# Reshaping a nanobody against Giardia MIF

The target is macrophage migration inhibitory factor (MIF) from Giardia intestinalis: MAYAHITLSHEFPIIEMDDFIKCTTQAICDATGKPEAYILVTASRENFVAGLLPQSQIFVQLTIVGVDDPFRSEQISKFICRRLLLYKKELASSQVNIVITYKPRGTLCVCGNQV

The starting binder is a 126-residue nanobody: QVQLVESGGGLVQAGGSLRLSCAASGRTVSEYHVGWYRQAPGKQRELVAAILSDDYTIYGDFVKGRFTISRGNAKNTVYLQMNSLSVEDTAVYYCAARDGRDDSGTFFALSSLQYWGQGTQVTVSS

Folding the sequences together gives this model.
């Protein structure tokens, strides 16, 4: 199981949020090696304020049920960033920030049942 | 049009290794995203590993570091090195490709692959 919440700047170009969420879910499937049925994605828009330019425009909070693996985390980060940069040509990779949290098996529940 | 031919399958004992080859012809294999898929009896075809046109690699979660996908451009071939094999790895292994400029979709959706090989049997005995 994996869960992601994606915070976007208001300037990030999305035509259809449902399509963005679907494409992002597919990117997470490929990055983590988990089928789409095990991936949940939500997204919201916020104002980003930073002292340095260019300002961050995407913040990804990815929670993975599993054991931390530094090589896997680096590959997941790079792949997700790669897919997200397709939405805005002028976006620099430094404007995409990704945090990965690992949770033990049994900490994610669906309808009160552990998954 | 690219044509894909798998080789290297066979019978191996549990704990053993095999190296599968996917030879491409008609086009340069580095122009494609290429994946290895497998289908065990009574099961759906599933992603094993993929190598993108820019050398990024994807592995199904069940691989657990046992397999490595790679590309040999001199031989126009994509390889799957399979180590620590178990009886659960017994399946027909298929090579598949899609245009390397197409980053849409997911490699877990079989409909995203445009070209398929005929498959090679891997049988792991206990």
């Amino acid at each position: 199981m994996a869960y992601a919440h994606i915070t976007l700047s208001h300037e990030f170009p999305i035509i259809e949020m449902d399509d963005f969420i679907k494409c992002t879910t597919q990117a997470i499937c490929d990055a983590t090696g988990k089928p789409e049925a095990y991936i949940l994605v939500t997204a919201s828009r916020e104002n980003f304020v930073a002292g340095l330019l260019p300002q961050s425009q995407i913040f990804v909070q990815l929670t993975i049920v599993g054991v931390d693996d530094p090589f896997r985390s680096e590959q997941i980060s790079k792949f997700i960033c790669r897919r997200l940069l397709l939405y805005k040509k002028e976006l620099a990779s430094s404007q995409v920030n990704i945090v990965i949290t690992y949770k033990p098996r049994g900490t994610l529940c669906v309808c009160g049942n552990q998954v | 049009q690219v044509q894909l031919v798998e080789s290297g399958g066979g019978l191996v004992q549990a704990g053993g290794s095999l190296r599968l080859s996917c030879a491409a012809s008609g086009r340069t294999v580095s122009e494609y995203h290429v994946g290895w898929y497998r289908q065990a009896p009574g099961k759906q075809r599933e992603l094993v590993a993929a190598i993108l046109s820019d050398d990024y690699t994807i592995y199904g979660d069940f691989v657990k570091g046992r397999f490595t996908i790679s590309r040999g451009n001199a031989k126009n071939t994509v390889y799957l090195q399979m180590n620590s094999l178990s009886v659960e790895d017994t399946a027909v292994y298929y090579c598949a490709a899609r245009d390397g400029r197409d980053d849409s979709g997911t490699f877990f959706a079989l409909s995203s692959l445009q070209y398929w090989g005929q498959g090679t049997q891997v049988t792991v005995s206990s």

The site is mostly helical. One stretch of the target supplies Gln26, Cys29, Asp30 and Ala31, while another mixes hydrophobic Phe71, Phe79 and Leu86 with polar Gln75 and positively charged Arg72, Lys78, Arg82 and Arg83. The nanobody, numbered sequentially along its chain, meets this surface mainly through its CDR2 and CDR3 loops.

Every structure and outcome here comes from computation, with nothing measured at the bench. Each mutant is compared with the parent sequence, meaning the best design up to that point.

## Glutamate in place of Asp103, leucine in place of Phe107

Is this CDR3 mutant better, worse or tied? Far better, by prediction, and it becomes the parent sequence.

Asp103 only grazes the target's Arg83 and Leu86. Glutamate, one carbon longer, forms a salt bridge with target Arg82 and rests against Leu86. Leu107 keeps the backbone hydrogen bond to target Asp30 and adds contact with Phe79. The nanobody's Leu52 and Tyr56 also gain contacts, although its Gly105 loses a hydrogen bond. Either swap, or both, could account for the gain.

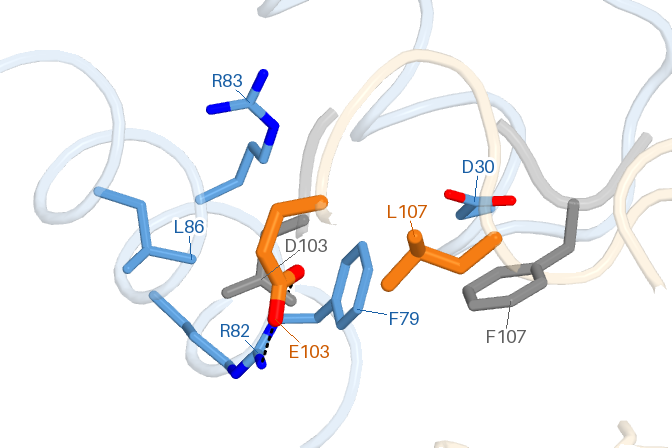
Glutamate in place of Asp103 and leucine in place of Phe107, old side chains gray and new ones orange, with target Asp30, Phe79, Arg82 and Leu86 in blue. In every panel, a dashed line is a polar contact in that particular model; the discussion ignores those that don't recur across predictions.

## Arginine in place of Leu52, methionine in place of Ile58

Should these CDR2 swaps go into affinity maturation? No; they are predicted to undermine binding badly.

In the parent sequence, Leu52 lies against target Arg82 and Ile58 against target Gln75. The mutant cannot be placed reliably on the target. Repulsion between the two arginines is plausible, but the methionine may share the blame.

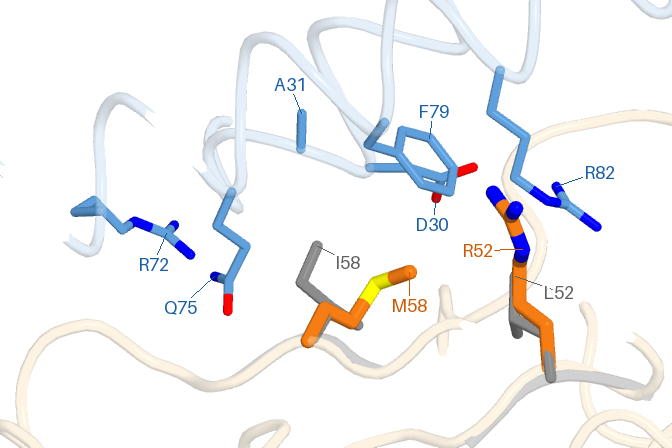
Arginine in place of Leu52 and methionine in place of Ile58, overlaid on the parent's pose near target Gln75, Phe79 and Arg82.

## Isoleucine in place of Tyr56, arginine in place of Phe108

How is binding affected by this pair? Very negatively, according to the prediction.

Tyr56 hydrogen-bonds to the target backbone at Gln75 and Phe79 and nestles among Lys78, Phe79 and Arg82. The nanobody's Phe108 touches target Asp30 and Phe79. With both rings gone, no convincing complex emerges, perhaps because too much packing surface is lost.

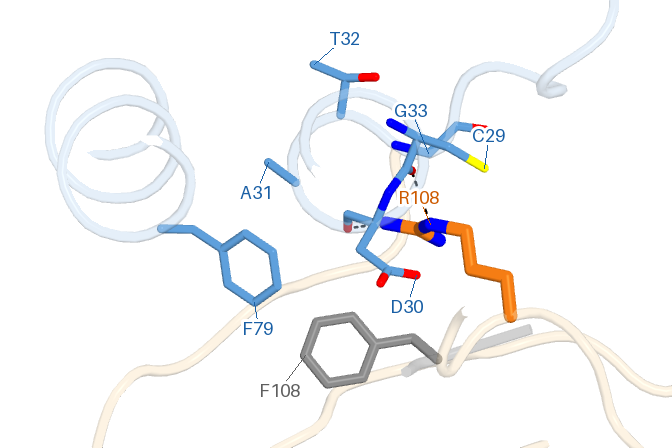
Arginine in place of Phe108, with target Cys29 through Gly33 and Phe79.

## Isoleucine in place of Tyr56, glycine in place of Thr106

Does this mutant beat, trail or match the parent sequence? It is predicted to trail by a long way.

Thr106 sits against the target's Gln26, Cys29 and Asp30, and glycine has no side chain to offer them. Isoleucine, meanwhile, lacks the reach and flat face of Tyr56. The mutant's position is uncertain, and either loss could be responsible.

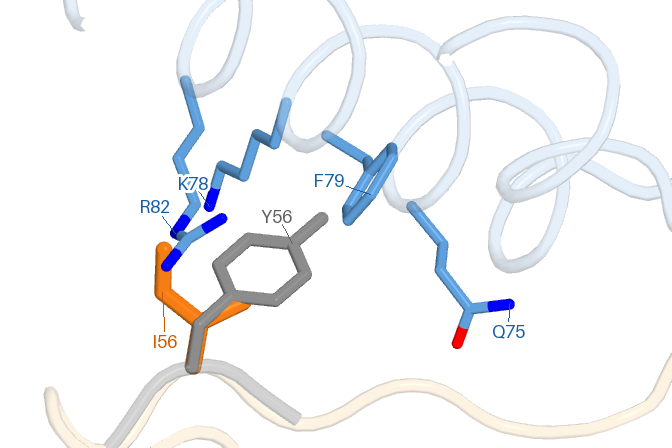
Isoleucine in place of Tyr56, overlaid on the parent's pose beside target Gln75, Lys78, Phe79 and Arg82.

## Tyrosine in place of Leu107, isoleucine in place of Phe108

Are these swaps worth carrying forward? No; modelled binding is much worse.

Both positions keep their backbone hydrogen bonds to target Asp30, but both lose contact with Phe79, and the tyrosine leans on target Arg83 instead. The salt bridge from Glu103 to target Arg82 disappears, as do CDR2 contacts with target Gln75. The backbone bonds alone appear insufficient.

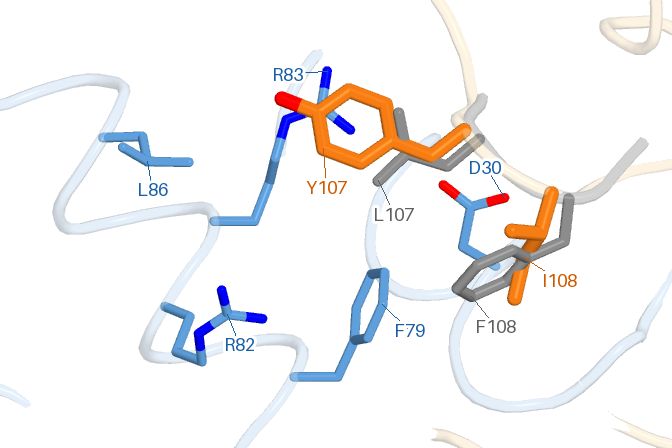
Tyrosine in place of Leu107 and isoleucine in place of Phe108, with target Asp30, Phe79, Arg82 and Arg83.

## Proline in place of Thr106

What does proline here do to binding? It is predicted to weaken it sharply.

Threonine's fit against target Gln26, Cys29 and Asp30 gives way to a poorly defined complex. Proline restricts the backbone and removes an amide hydrogen, so it may distort CDR3 just where the next residues bond to target Asp30.

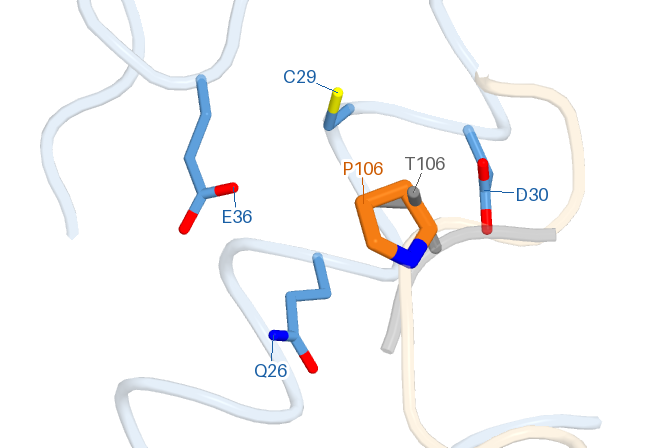
Proline in place of Thr106, overlaid on the parent's pose near target Gln26, Cys29 and Asp30.

## Phenylalanine in place of Tyr56

Better, worse or a tie for phenylalanine? Better in the prediction, so this mutant becomes the parent sequence.

Removing the hydroxyl removes the hydrogen bonds to the target backbone at Gln75 and Phe79, yet the ring still contacts Lys78, Phe79 and Arg82. Lysine and arginine have hydrocarbon stems that suit an aromatic neighbor. One reading is that the hydroxyl's bonds do not repay the cost of taking it out of water.

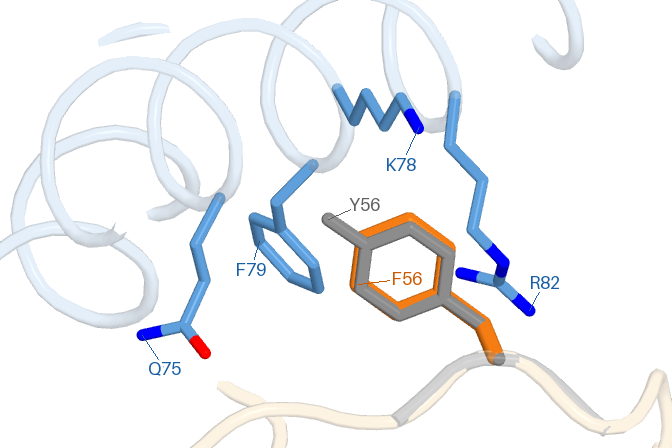
Phenylalanine in place of Tyr56, with target Gln75, Lys78, Phe79 and Arg82.

## Valine in place of Tyr59, tyrosine in place of Gly105

Does this pair belong in a maturation round? No; it is expected to hurt binding considerably.

Val59 keeps tyrosine's backbone hydrogen bond to target Gln75 and adds contact with Phe71. The nanobody's position 105 only skims target Gln26 and Asp30, before and after. Neighboring Thr106 loses its contact with target Gln26, but these small shifts do not explain so large a drop.

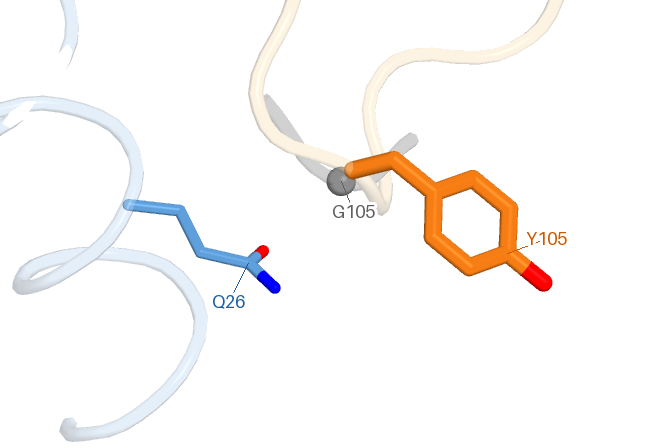
Tyrosine in place of Gly105, beside target Gln26.

## Phenylalanine in place of Leu52, tyrosine in place of Phe108

How does binding respond to these larger side chains? Very poorly, as computed.

Leu52 meets target Arg82 in the parent sequence, and Phe108 meets target Asp30 and Phe79. The mutant has no trustworthy bound arrangement. Crowding at the first position and an awkward hydroxyl at the second are both possible causes.

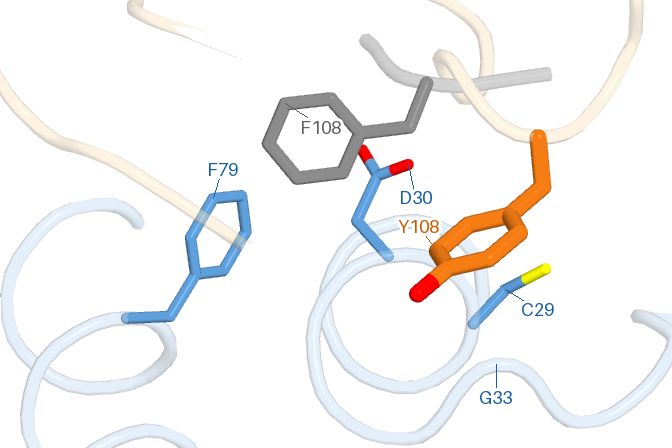
Tyrosine in place of Phe108, with target Cys29, Asp30, Gly33 and Phe79.

## Glutamate in place of Leu52

Where does this mutant rank against the parent sequence? Far below it in predicted binding.

Leucine's contact with target Arg82 might suggest room for a salt bridge, but with glutamate the docking becomes uncertain. This position may prefer an uncharged side chain, which would also fit the earlier arginine mutant.

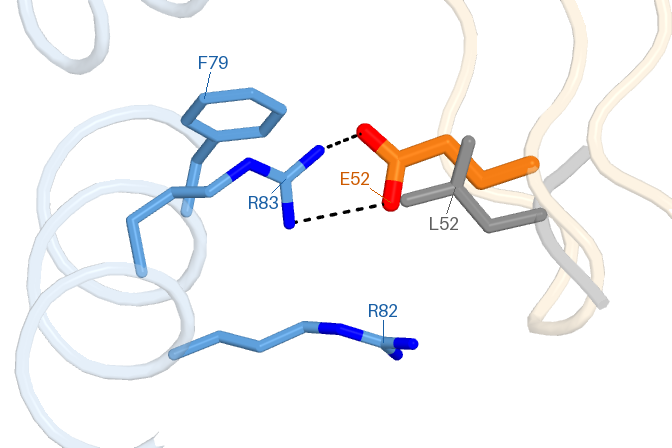
Glutamate in place of Leu52, with target Phe79, Arg82 and Arg83.

## Lysine in place of Phe108

Should lysine be taken forward? No; it severely undermines predicted binding.

Phe108 bonds to target Asp30 through its backbone and presses against both Asp30 and Phe79. Lysine could in principle pair with the aspartate, yet no dependable complex results. Every mutant that replaces this phenylalanine fares badly, suggesting a preference for a nonpolar ring, though only lysine is tested alone.

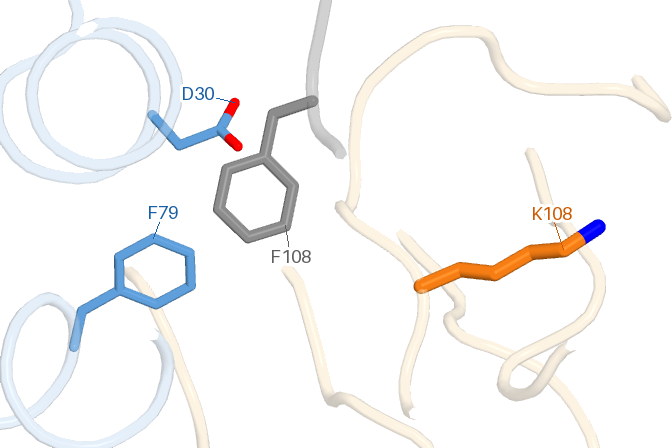
Lysine in place of Phe108, overlaid on the parent's pose beside target Asp30 and Phe79.

## Phenylalanine in place of Leu107

How is binding affected by restoring the starting residue? The predicted effect is strongly negative.

The ring keeps leucine's contacts with target Asp30 and Phe79 and adds Arg83. Elsewhere, the nanobody's Leu52 and Glu103 let go of target Arg82, and its Asp61 loses a salt bridge to target Arg72. Like tyrosine here, phenylalanine may shift the interface at the expense of Arg82. This single swap shows that leucine matters in its own right.

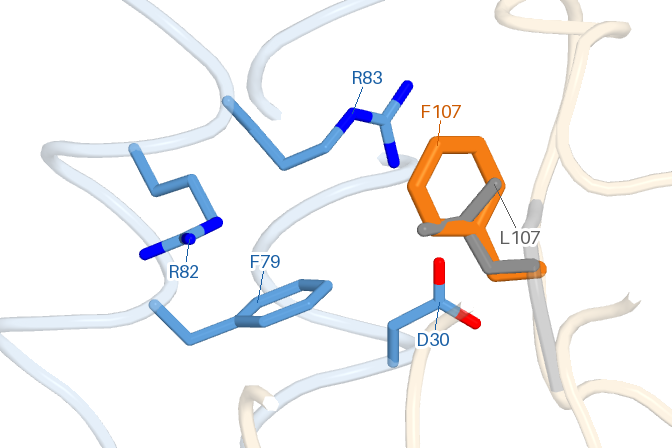
Phenylalanine in place of Leu107, with target Asp30, Phe79, Arg82 and Arg83.

## Threonine in place of Leu52, leucine in place of Ile58

Is this mutant a gain, a loss or a draw? A predicted gain, and it becomes the parent sequence.

Thr52 keeps the contact with target Arg82 and adds Phe79. The new Leu58 stays on target Phe79 while trading Gln75 for Asp30 and Ala31, spanning both stretches of the site.

Their neighbors adjust. Thr57 takes over from Tyr59 in hydrogen-bonding to target Gln75, Tyr59 meets target Phe71, and Asp54 settles against target Arg82, while Phe56 loses touch with target Phe79. CDR2 seems to sit better overall, though neither swap can claim the credit alone.

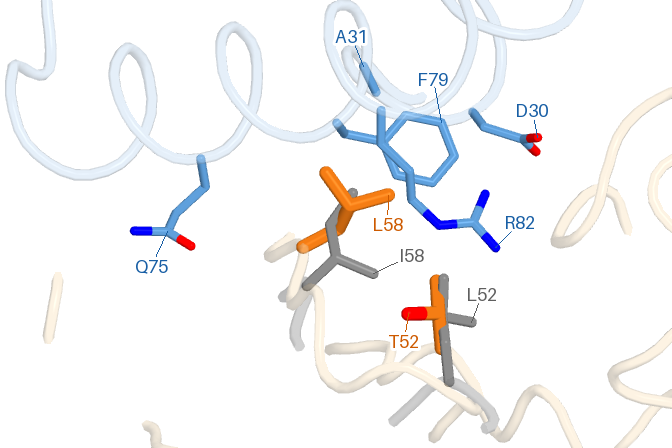
Threonine in place of Leu52 and leucine in place of Ile58, with target Asp30, Ala31, Gln75, Phe79 and Arg82.

## Tyrosine in place of Leu58

Does tyrosine earn a place in affinity maturation? No; computed binding falls steeply.

It keeps leucine's contacts with target Ala31 and Phe79, exchanges Asp30 for Gln75, and hydrogen-bonds to the Ala31 backbone. The nanobody's Tyr59 and Asp61 gain contacts, but its Thr52, Asp54 and Thr57 lose those just acquired. The larger ring may push CDR2 out of position.

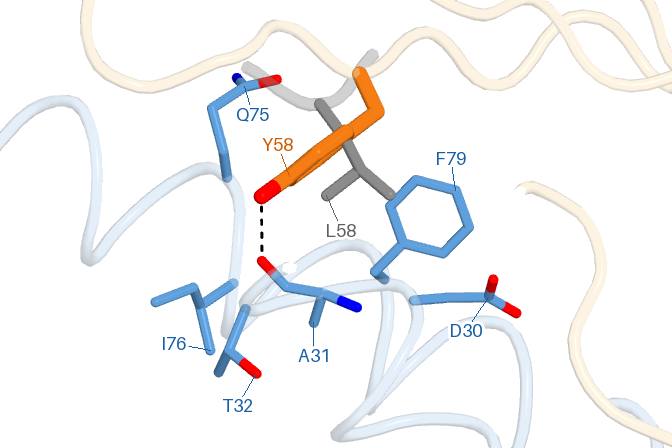
Tyrosine in place of Leu58, with target Asp30, Ala31, Gln75 and Phe79.

## Glycine in place of Asp54, aspartate in place of Glu103

Which way does this pair move binding? Sharply downward in the prediction, so the parent sequence stays.

Both original residues form salt bridges with target Arg82, and both bridges vanish. Gly54 hardly reaches that arginine, while the shorter Asp103 also leaves target Leu86 and makes a backbone hydrogen bond to Arg83. The nanobody's Thr52 loses its contacts too. Releasing target Arg82 is a likely cause, though the two swaps cannot be separated.

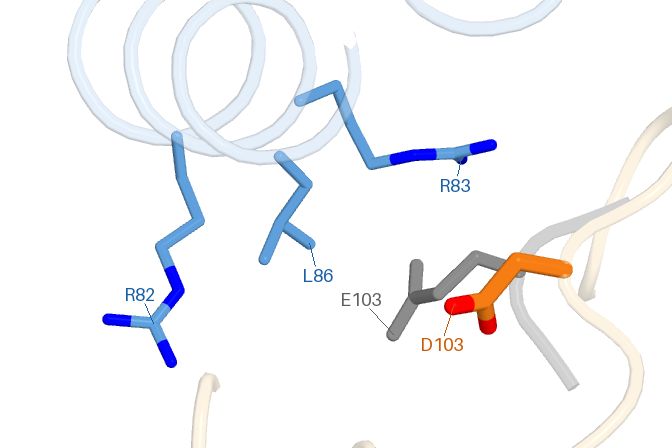
Aspartate in place of Glu103, with target Arg82, Arg83 and Leu86.

## What this target wants from a binder

The best design carries Thr52, Phe56, Leu58, Glu103 and Leu107. Its interface is modelled with confidence, and it is predicted to bind far better than the starting nanobody.

Its sequence is: QVQLVESGGGLVQAGGSLRLSCAASGRTVSEYHVGWYRQAPGKQRELVAAITSDDFTLYGDFVKGRFTISRGNAKNTVYLQMNSLSVEDTAVYYCAARDGRDESGTLFALSSLQYWGQGTQVTVSS

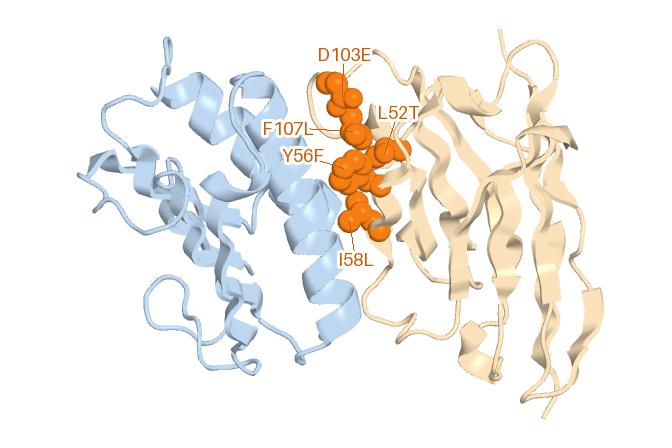
The final complex, with the target pale blue, the nanobody pale orange and the side chains that differ from the start as orange spheres.

The predictions favor a binder built around the target's Arg82, Phe79 and Asp30. Arg82 takes salt bridges from the nanobody's Asp54 and longer-reaching Glu103, with uncharged Thr52 and the plain ring of Phe56 alongside. Target Phe79 suits compact neighbors: the nanobody's Thr52, Leu58 and Leu107. Target Asp30 is held by the CDR3 backbone at Leu107 and Phe108, with Thr106 resting beside it.

They disfavor charge at binder positions 52 and 108, aromatic rings at 58 and 107, and proline at 106. They also caution against judging a swap by its new contacts alone, since several mutants gain a contact locally, loosen their hold on target Arg82 and fare much worse.